Client: The site is a mostly helical patch of a baseplate protein from Pseudomonadota, where methionines, a leucine and aromatic rings lie among charged groups and asparagines. How does a nanobody cover the greasy parts without stranding the polar ones?

The target sequence is: MILKLTIDDQTYDIDVPAQMMQEARAFYAKMDSDMDRGWQMSRYWVEKPDQYQRCQIVADRILGAMHTENRNMVALMSGYILSRVEHVQEIVVDTSGDITLTEIVA

The starting nanobody is: QLQLVESGGGLVQAGGSLRLSCTASGFTLIMGWFRQGPGKEREFVASIYTIGGDTNYADSVKGRFTISRDNAKNTLYLQMNSLKSEDTAVYYCAATGRFDDGDVSDPNAYDYWGKGTRVTVSS

Modelled complex:
Amino acid sequence: MILKLTIDDQTYDIDVPAQMMQEARAFYAKMDSDMDRGWQMSRYWVEKPDQYQRCQIVADRILGAMHTENRNMVALMSGYILSRVEHVQEIVVDTSGDITLTEIVA
Amino acid sequence: QLQLVESGGGLVQAGGSLRLSCTASGFTLIMGWFRQGPGKEREFVASIYTIGGDTNYADSVKGRFTISRDNAKNTLYLQMNSLKSEDTAVYYCAATGRFDDGDVSDPNAYDYWGKGTRVTVSS
């Protein structure tokens, strides 16, 4: 499956193998359990992020992994968004330091 | 809680080989091997992602050690070839389930640790 990311006016297509998404089902559930306990989203503490906010959290991890050229983490995190948001078209990733500005276009 | 159990340590002659194993009691995202020699700080040896399989090695072991994982058995392996006296250490299995982009060579990136298995390389 493909996740489209826009970072600083550049578009990236991230291919996530279907086998990776299948193998990661338990890990994605663990990610949700971790976020259920609250998450610091930039300067905001969010008691229990909703699905949109969780995708913003995960998009920030994709940005970091791309910056360090960690292809495995890029694909794994992109698979989370594809597994939770039906028909996601694009993620417009914030680079200004406030992840709540990241836009999930579904 | 996740438990890690190492095995396979022992006494081996320089130039020899040894295979370490580590069985995890549950799901992990990253597993790795660290080692601590006498009077030294714990140092990174190798790591592997349990999904996707990407590996990293310390420069001192590249070409001699191979990290691998049997996903069906939740078991991490370290194949150690061409052993040298400086490889003498207690070897620790480590794991994390966090999805942050931490440095896999930093012990602080790992939440769970085994008790260690001793490897002694004699000349």
């Amino acid at each position: 499956m493909i996740l489209k990311l826009t970072i600083d006016d550049q578009t990236y297509d991230i291919d996530v193998p279907a086998q990776m998404m299948q193998e990661a089902r338990a890990f994605y559930a663990k990610m949700d359990s971790d976020m259920d306990r609250g998450w610091q989203m930039s300067r905001y503490w969010v008691e229990k992020p909703d699905q949109y906010q969780r995708c913003q959290i995960v998009a920030d991890r994709i940005l970091g992994a791309m910056h360090t050229e960690n292809r495995n983490m890029v694909a794994l995190m992109s698979g989370y968004i594809l597994s939770r948001v039906e028909h996601v078209q694009e993620i417009v990733v914030d680079t200004s330091g406030d992840i709540t500005l990241t836009e999930i276009v579904a | 809680q996740l438990q890690l159990v190492e095995s396979g340590g022992g006494l081996v002659q320089a130039g020899g080989s040894l295979r370490l194993s580590c069985t995890a009691s549950g799901f992990t995202l990253i597993m790795g091997w660290f080692r601590q020699g006498p009077g030294k700080e714990r140092e990174f040896v190798a790591s592997i992602y349990t999904i996707g399989g990407d590996t990293n090695y310390a420069d001192s072991v590249k070409g001699r050690f191979t990290i691998s994982r049997d996903n069906a058995k939740n078991t991490l392996y370290l194949q150690m070839n061409s052993l040298k006296s400086e490889d003498t250490a207690v070897y620790y299995c480590a794991a994390t389930g966090r999805f942050d982009d931490g440095d896999v060579s930093d012990p602080n990136a790992y939440d769970y640790w085994g008790k260690g298995t001793r490897v002694t390389v004699s000349s």

Consultant: We can compare each variant with the working design, meaning the best so far. All the structures and binding outcomes here are predicted, and none is measured. Numbering runs sequentially along each chain, with no antibody scheme.

Client: The first step is Gly52Leu, at a binder glycine that only grazes target Met20 and Asn72. What happens?

Consultant: It ranks worse, and the binder has no reliable placement from which to read new contacts. Glycine fits tight spaces and allows unusual backbone angles, so leucine may crowd the site or strain the loop.

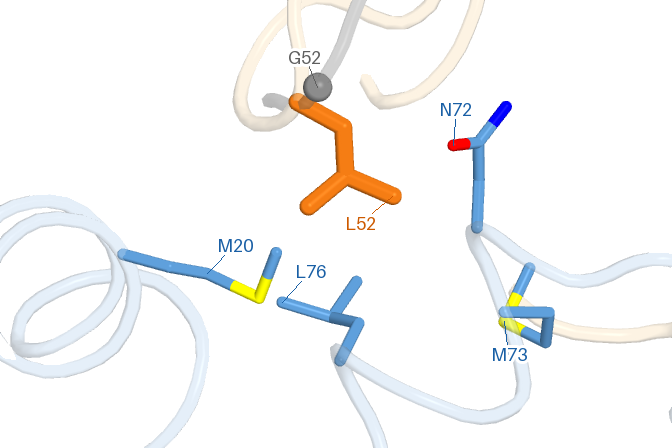
Gly52Leu is shown with the old residue in gray, the new side chain in orange, and target Met20, Asn72, Met73 and Leu76 in blue. These views use one predicted model apiece and draw its polar contacts as dashes; the discussion ignores those that don't recur across predictions.

Client: Binder Tyr49 hydrogen-bonds to target Asn70 and rests against Asn72 and Met73. What about Tyr49Ile?

Consultant: The modelled interface deteriorates, and the pose becomes uncertain. Isoleucine is hydrophobic but has neither the ring nor the hydroxyl, so it probably cannot serve both the methionine and the asparagines.

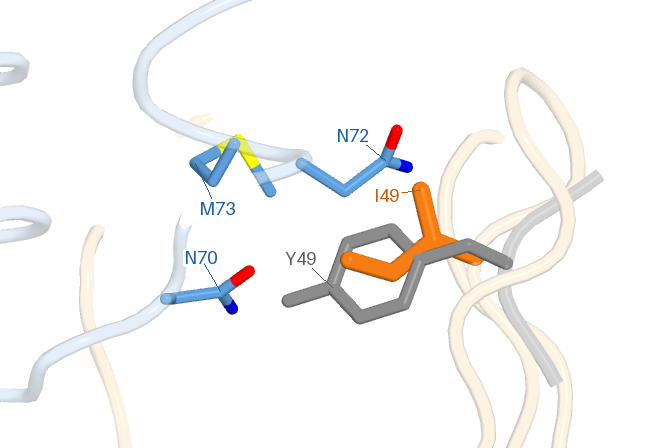
Tyr49Ile is shown beside target Asn70, Asn72 and Met73.

Client: Leu29Ser+Tyr49Asn changes that tyrosine along with a binder leucine that lies against target Phe27. How does the pair fare?

Consultant: It ranks worse, with no dependable pose. Both replacements are smaller and more polar, which plausibly costs hydrophobic contact, but I cannot divide the blame between them.

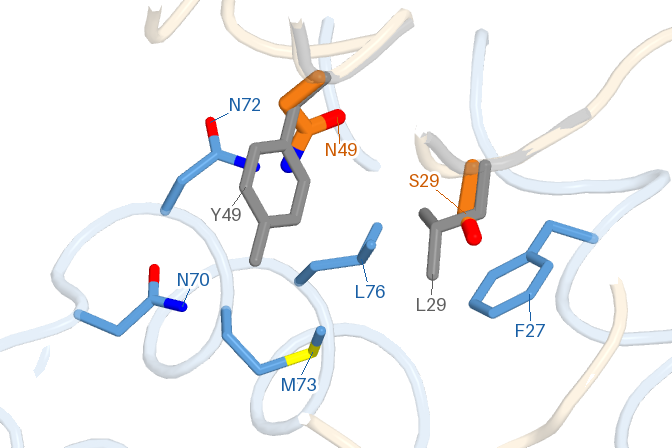
Leu29Ser+Tyr49Asn is laid onto the earlier design's pose, near target Phe27, Asn70, Asn72 and Met73.

Client: And Leu29Lys alone, at that same contact with target Phe27?

Consultant: This also ranks worse, and its placement is unresolved. Lysine has a hydrocarbon stem, but its flexibility and charged tip likely make it a poor substitute for a compact leucine beside this ring.

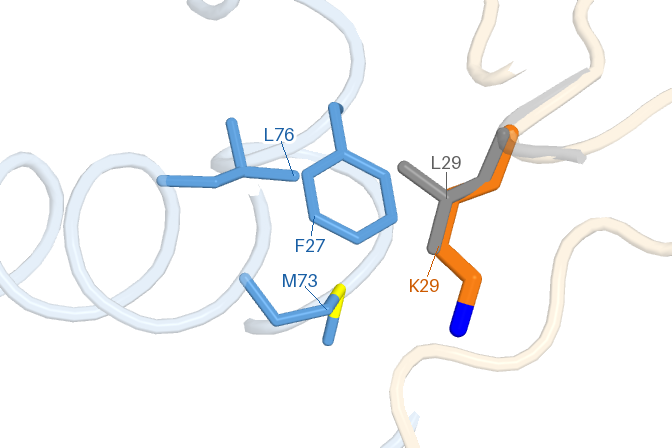
Leu29Lys appears with target Phe27, Met73 and Leu76.

Client: Binder Ile51 nestles against target Glu23, Ala24, Phe27 and Leu76, while its backbone hydrogen-bonds to Asn72. What does Ile51Ser do?

Consultant: The modelled interface deteriorates, leaving no trustworthy pose. Serine could in principle keep the backbone bond, so the likelier problem is the loss of nonpolar bulk against the target's helices.

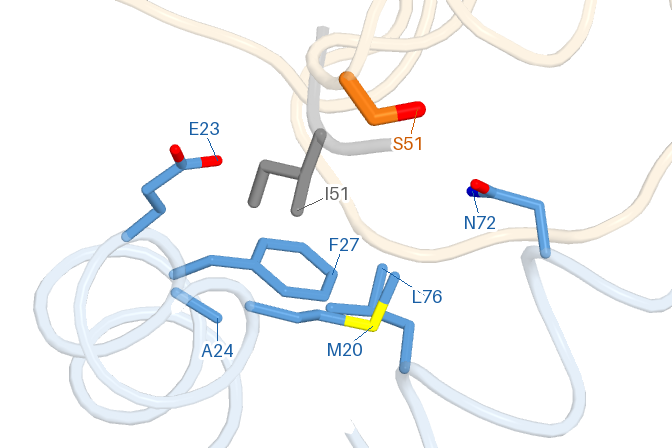
Ile51Ser is laid onto the earlier design's pose, among target Glu23, Ala24, Phe27, Asn72 and Leu76.

Client: Ile51Gln puts a longer side chain among the same target residues. How does that compare?

Consultant: Against the working design it ranks worse, again without a settled placement. Length alone seems insufficient. An amide gives up favorable bonds to water when buried, and it may find no replacements here.

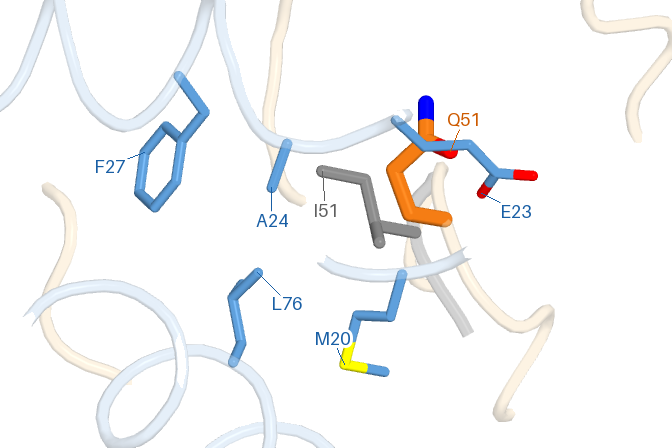
Ile51Gln is overlaid on the earlier design's pose, with target Met20, Glu23, Ala24, Phe27 and Leu76.

Client: What about Ile51Tyr, which brings a ring to where isoleucine meets target Ala24 and Phe27?

Consultant: It ranks worse too, and the contacts cannot be read with confidence. Tyrosine offers plenty of nonpolar surface, so I infer that size and shape also matter. A long, flat ring may not fit where a short, branched chain does.

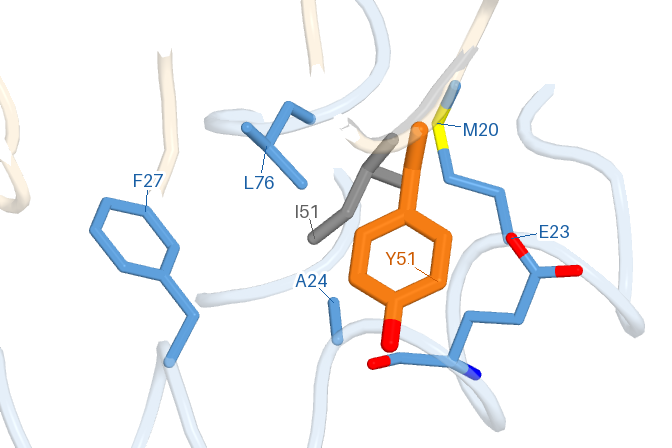
Ile51Tyr is placed on the earlier design's pose, beside target Met20, Glu23, Ala24, Phe27 and Leu76.

Client: Binder Gly97 makes only glancing contact with target Phe27 and Lys30. What comes of Gly97Pro?

Consultant: The ranking is essentially unchanged. Proline settles against target Lys30, so the loop apparently tolerates its rigid ring, but the contact brings no clear advantage. The working design keeps glycine.

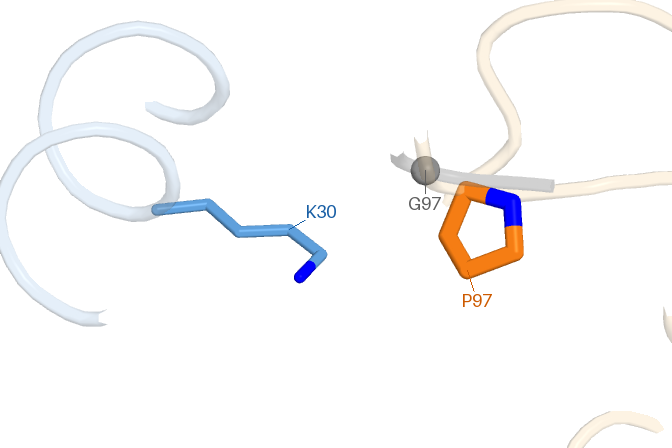
Gly97Pro is shown next to target Lys30.

Client: Binder Asp54 leans on target Asn72. How does Asp54Glu do?

Consultant: It comes out about level. Glutamate still touches target Asn72 and adds a hydrogen bond to that residue's backbone. The extra reach may be offset by the cost of ordering a more flexible side chain. Aspartate stays.

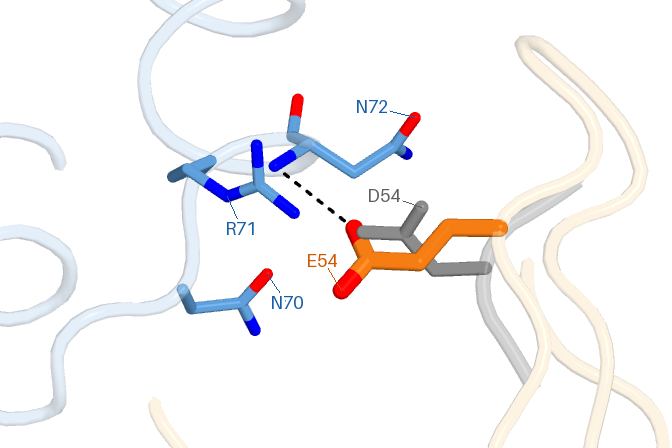
Asp54Glu appears alongside target Asn70, Arg71 and Asn72.

Client: Next is Tyr49His+Ile51Phe. The binder's tyrosine meets target Asn70, Asn72 and Met73, and its isoleucine meets the patch around Ala24. What is the result?

Consultant: The modelled interface deteriorates, and no convincing pose emerges. Histidine may fall short of tyrosine's reach, and phenylalanine may be too bulky at position 51. Neither mutation appears alone, so both explanations are tentative.

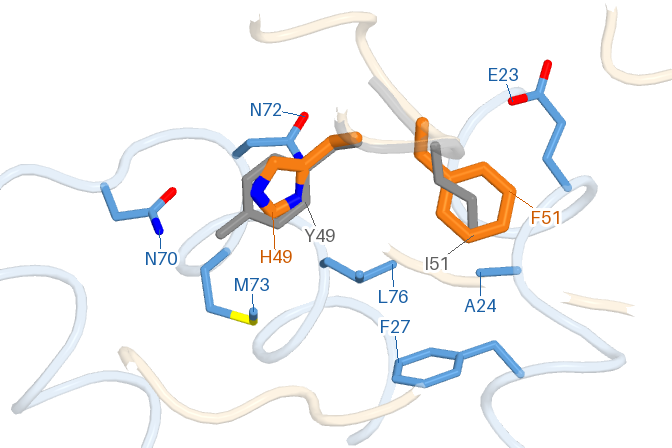
Tyr49His+Ile51Phe is laid onto the earlier design's pose, with target Ala24, Phe27, Asn70, Asn72 and Met73.

Client: Ile51Val+Gly52Asp alters the same isoleucine and the neighboring glycine, which skims target Met20 and Asn72. Where does it rank?

Consultant: Worse, with the binder's position in doubt. Valine trims away a little hydrophobic surface, while aspartate adds bulk and charge where there was no side chain. Either could be responsible, so this does not show that valine alone is unsuitable.

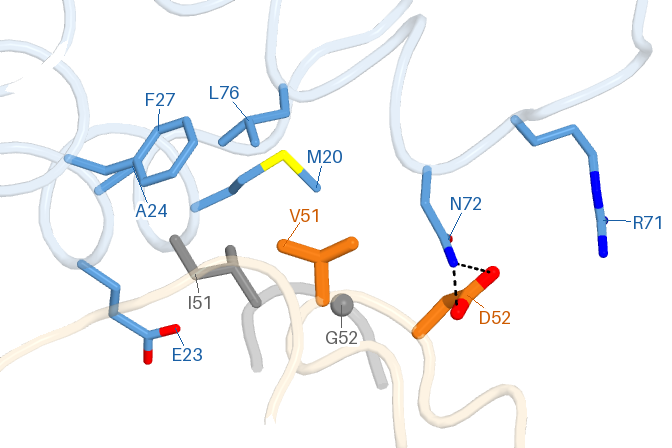
Ile51Val+Gly52Asp is shown among target Met20, Glu23, Ala24, Phe27, Asn72 and Leu76.

Client: Tyr49Leu+Phe99Asp changes the tyrosine by target Asn70 together with binder Phe99, which sits among target Phe27, Met31, Trp39, Ile57, Arg61 and Met77. What happens?

Consultant: The pair ranks worse and yields no reliable pose. Aspartate would put a charge into a largely hydrophobic pocket, and leucine cannot make tyrosine's side-chain hydrogen bond. Both are plausible costs, and this step does not separate them.

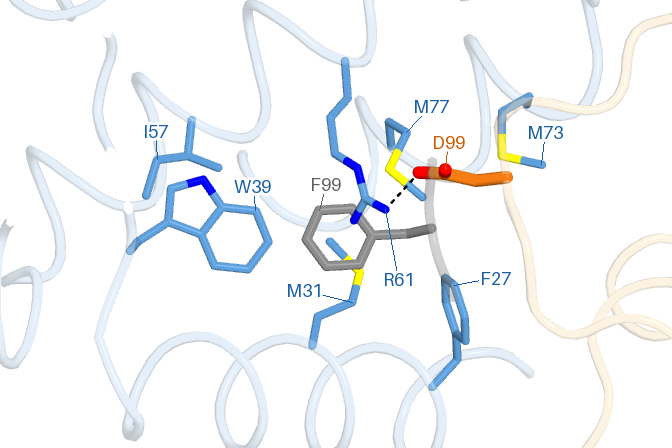
The Phe99Asp mutation is shown with target Phe27, Met31, Trp39, Ile57, Arg61 and Met77.

Client: How about Phe99Leu alone, replacing the ring in that pocket?

Consultant: Here the modelled interface deteriorates, and the placement is uncertain. Hydrophobicity by itself appears inadequate. Leucine is shorter and lacks the flat face that phenylalanine offers to the target's rings and methionines.

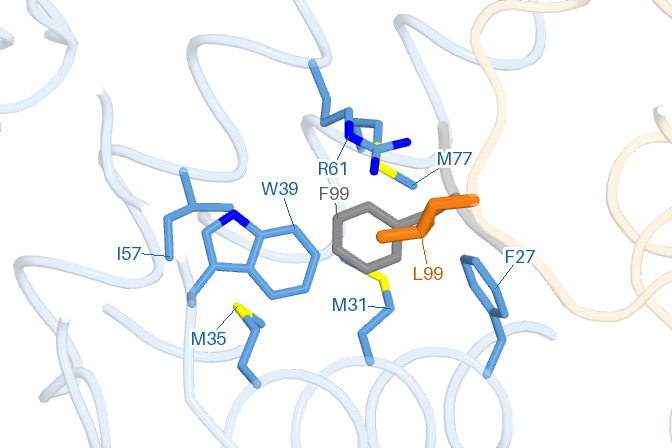
Phe99Leu appears among target Phe27, Met31, Trp39, Ile57, Arg61 and Met77.

Client: And Phe99Lys, where the ring touches target Arg61 as well as those nonpolar residues?

Consultant: It ranks worse, with no pose firm enough to interpret. Lysine has length but no ring, and burying its positive charge near an arginine would probably be costly. The working design is still the starting sequence.

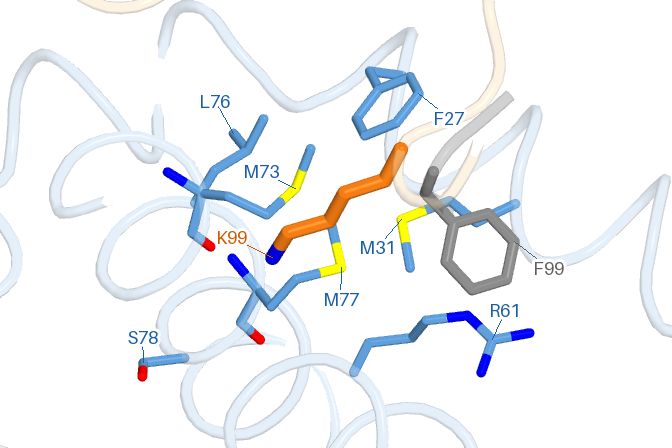
Phe99Lys is overlaid on the earlier design's pose, near target Phe27, Met31, Arg61, Met73 and Met77.

Client: What does Phe99Tyr do at that same contact with target Phe27, Met31 and their neighbors?

Consultant: It ranks far better and becomes the working design. Tyr99 lies against target Phe27, Met31, Met73 and Met77 and hydrogen-bonds to Asp34. Elsewhere, the backbone of binder Asp54 gains a hydrogen bond to target Asn72, and binder Asp101 now meets target Gly64.

The likely reason is that tyrosine keeps the aromatic ring, which the other replacements here lack, while its hydroxyl finds a carboxylate partner. One side chain then suits both the greasy and the polar parts of the pocket.

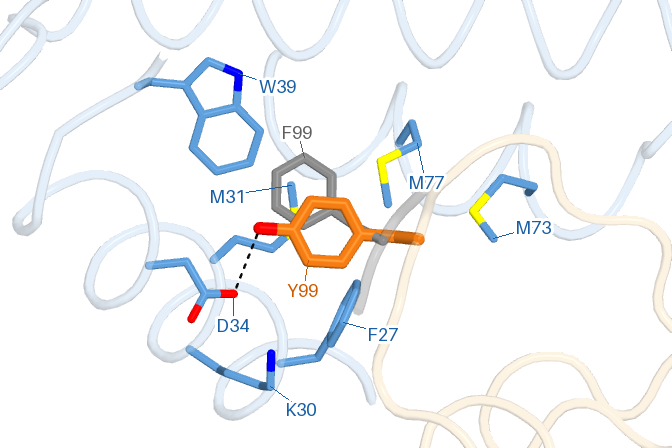
Phe99Tyr is shown with target Phe27, Met31, Asp34, Trp39, Met73 and Met77.

Client: On that background comes Ile30Leu. Binder Ile30 has no consistent contact with the target. How does it fare?

Consultant: The variant ranks better, so Leu30 is carried forward with Tyr99. Leucine makes no lasting target contact either, and the contacts do not explain the gain. An effect on the binder's own loop packing is possible, but that is a guess.

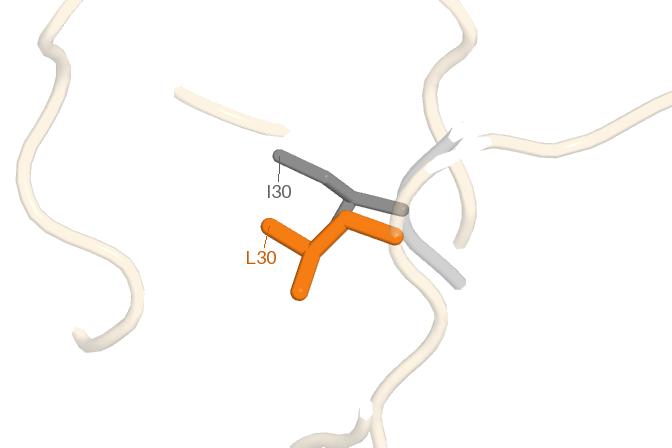
Ile30Leu is shown with no target residue close enough to be drawn.

Client: What about Phe27Lys+Gly102Phe? The binder's Phe27 touches the target's Phe27, which happens to share its number, and binder Gly102 has no regular partner on the target.

Consultant: The modelled interface improves, and both mutations join the working design. Neither new side chain holds a persistent target contact. Binder Leu29 gains contact with target Leu76 while binder Ile51 loses it, which suggests a small shift in how the loops sit. That does not clearly account for the result, and neither mutation can be credited alone.

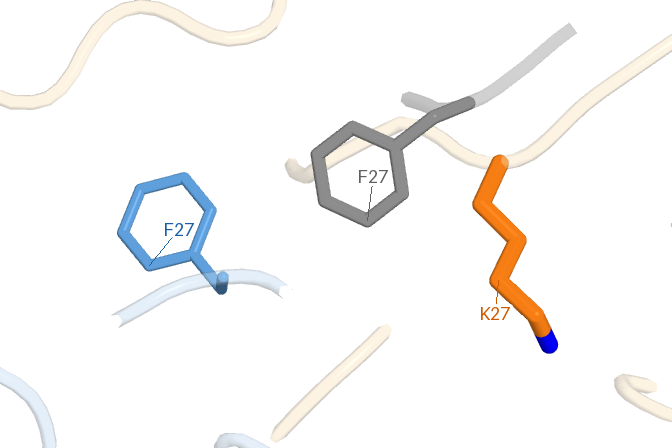
The binder's Phe27Lys mutation is shown with the target's Phe27.

Client: Which design is best overall?

Consultant: The one carrying Phe27Lys+Ile30Leu+Phe99Tyr+Gly102Phe. It ranks far better than the start, and its interface is predicted with confidence.

Its sequence is: QLQLVESGGGLVQAGGSLRLSCTASGKTLLMGWFRQGPGKEREFVASIYTIGGDTNYADSVKGRFTISRDNAKNTLYLQMNSLKSEDTAVYYCAATGRYDDFDVSDPNAYDYWGKGTRVTVSS

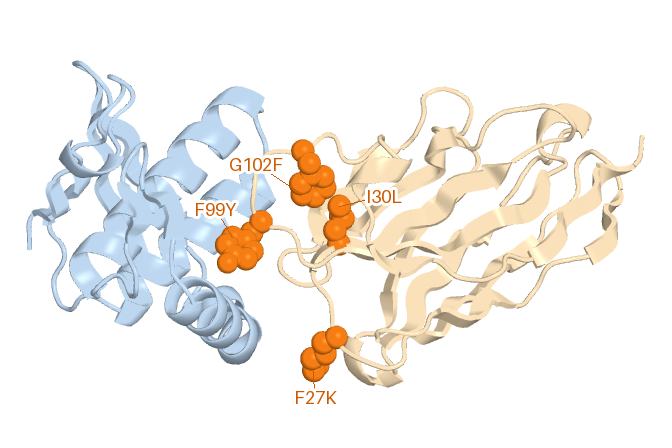
The whole final complex shows the target in pale blue and the binder in pale orange, with side chains that differ from the start as orange spheres.

Client: So what does this target want from a binder?

Consultant: The predictions favor close-fitting nonpolar side chains with hydrogen bonds at their edges. At binder position 99 that means tyrosine, whose ring in the final model meets target Phe27, Met31, Trp39, Met73 and Met77 while its hydroxyl reaches Asp34. Position 49 also favors tyrosine, bonded to target Asn70 and resting on Asn72 and Met73.

Branched hydrophobic residues suit the surface around target Phe27. Binder Leu29 covers that ring and target Leu76, and binder Ile51 covers the ring and target Ala24. The backbones of binder Ile51, Gly53 and Asp54 hydrogen-bond to target Asn72, so that loop's shape is probably worth preserving, Gly52 included. Binder Leu30 and the Lys27 and Phe102 pair are favored too, for reasons the contacts leave open.

The predictions argue against polar or bulky aromatic replacements at binder position 51, leucine at 52, lysine at 29, and giving up the tyrosine at 49 or the ring at 99. They also caution against chasing every extra contact, since Gly97Pro and Asp54Glu each add to the modelled interface without clearly changing the rank.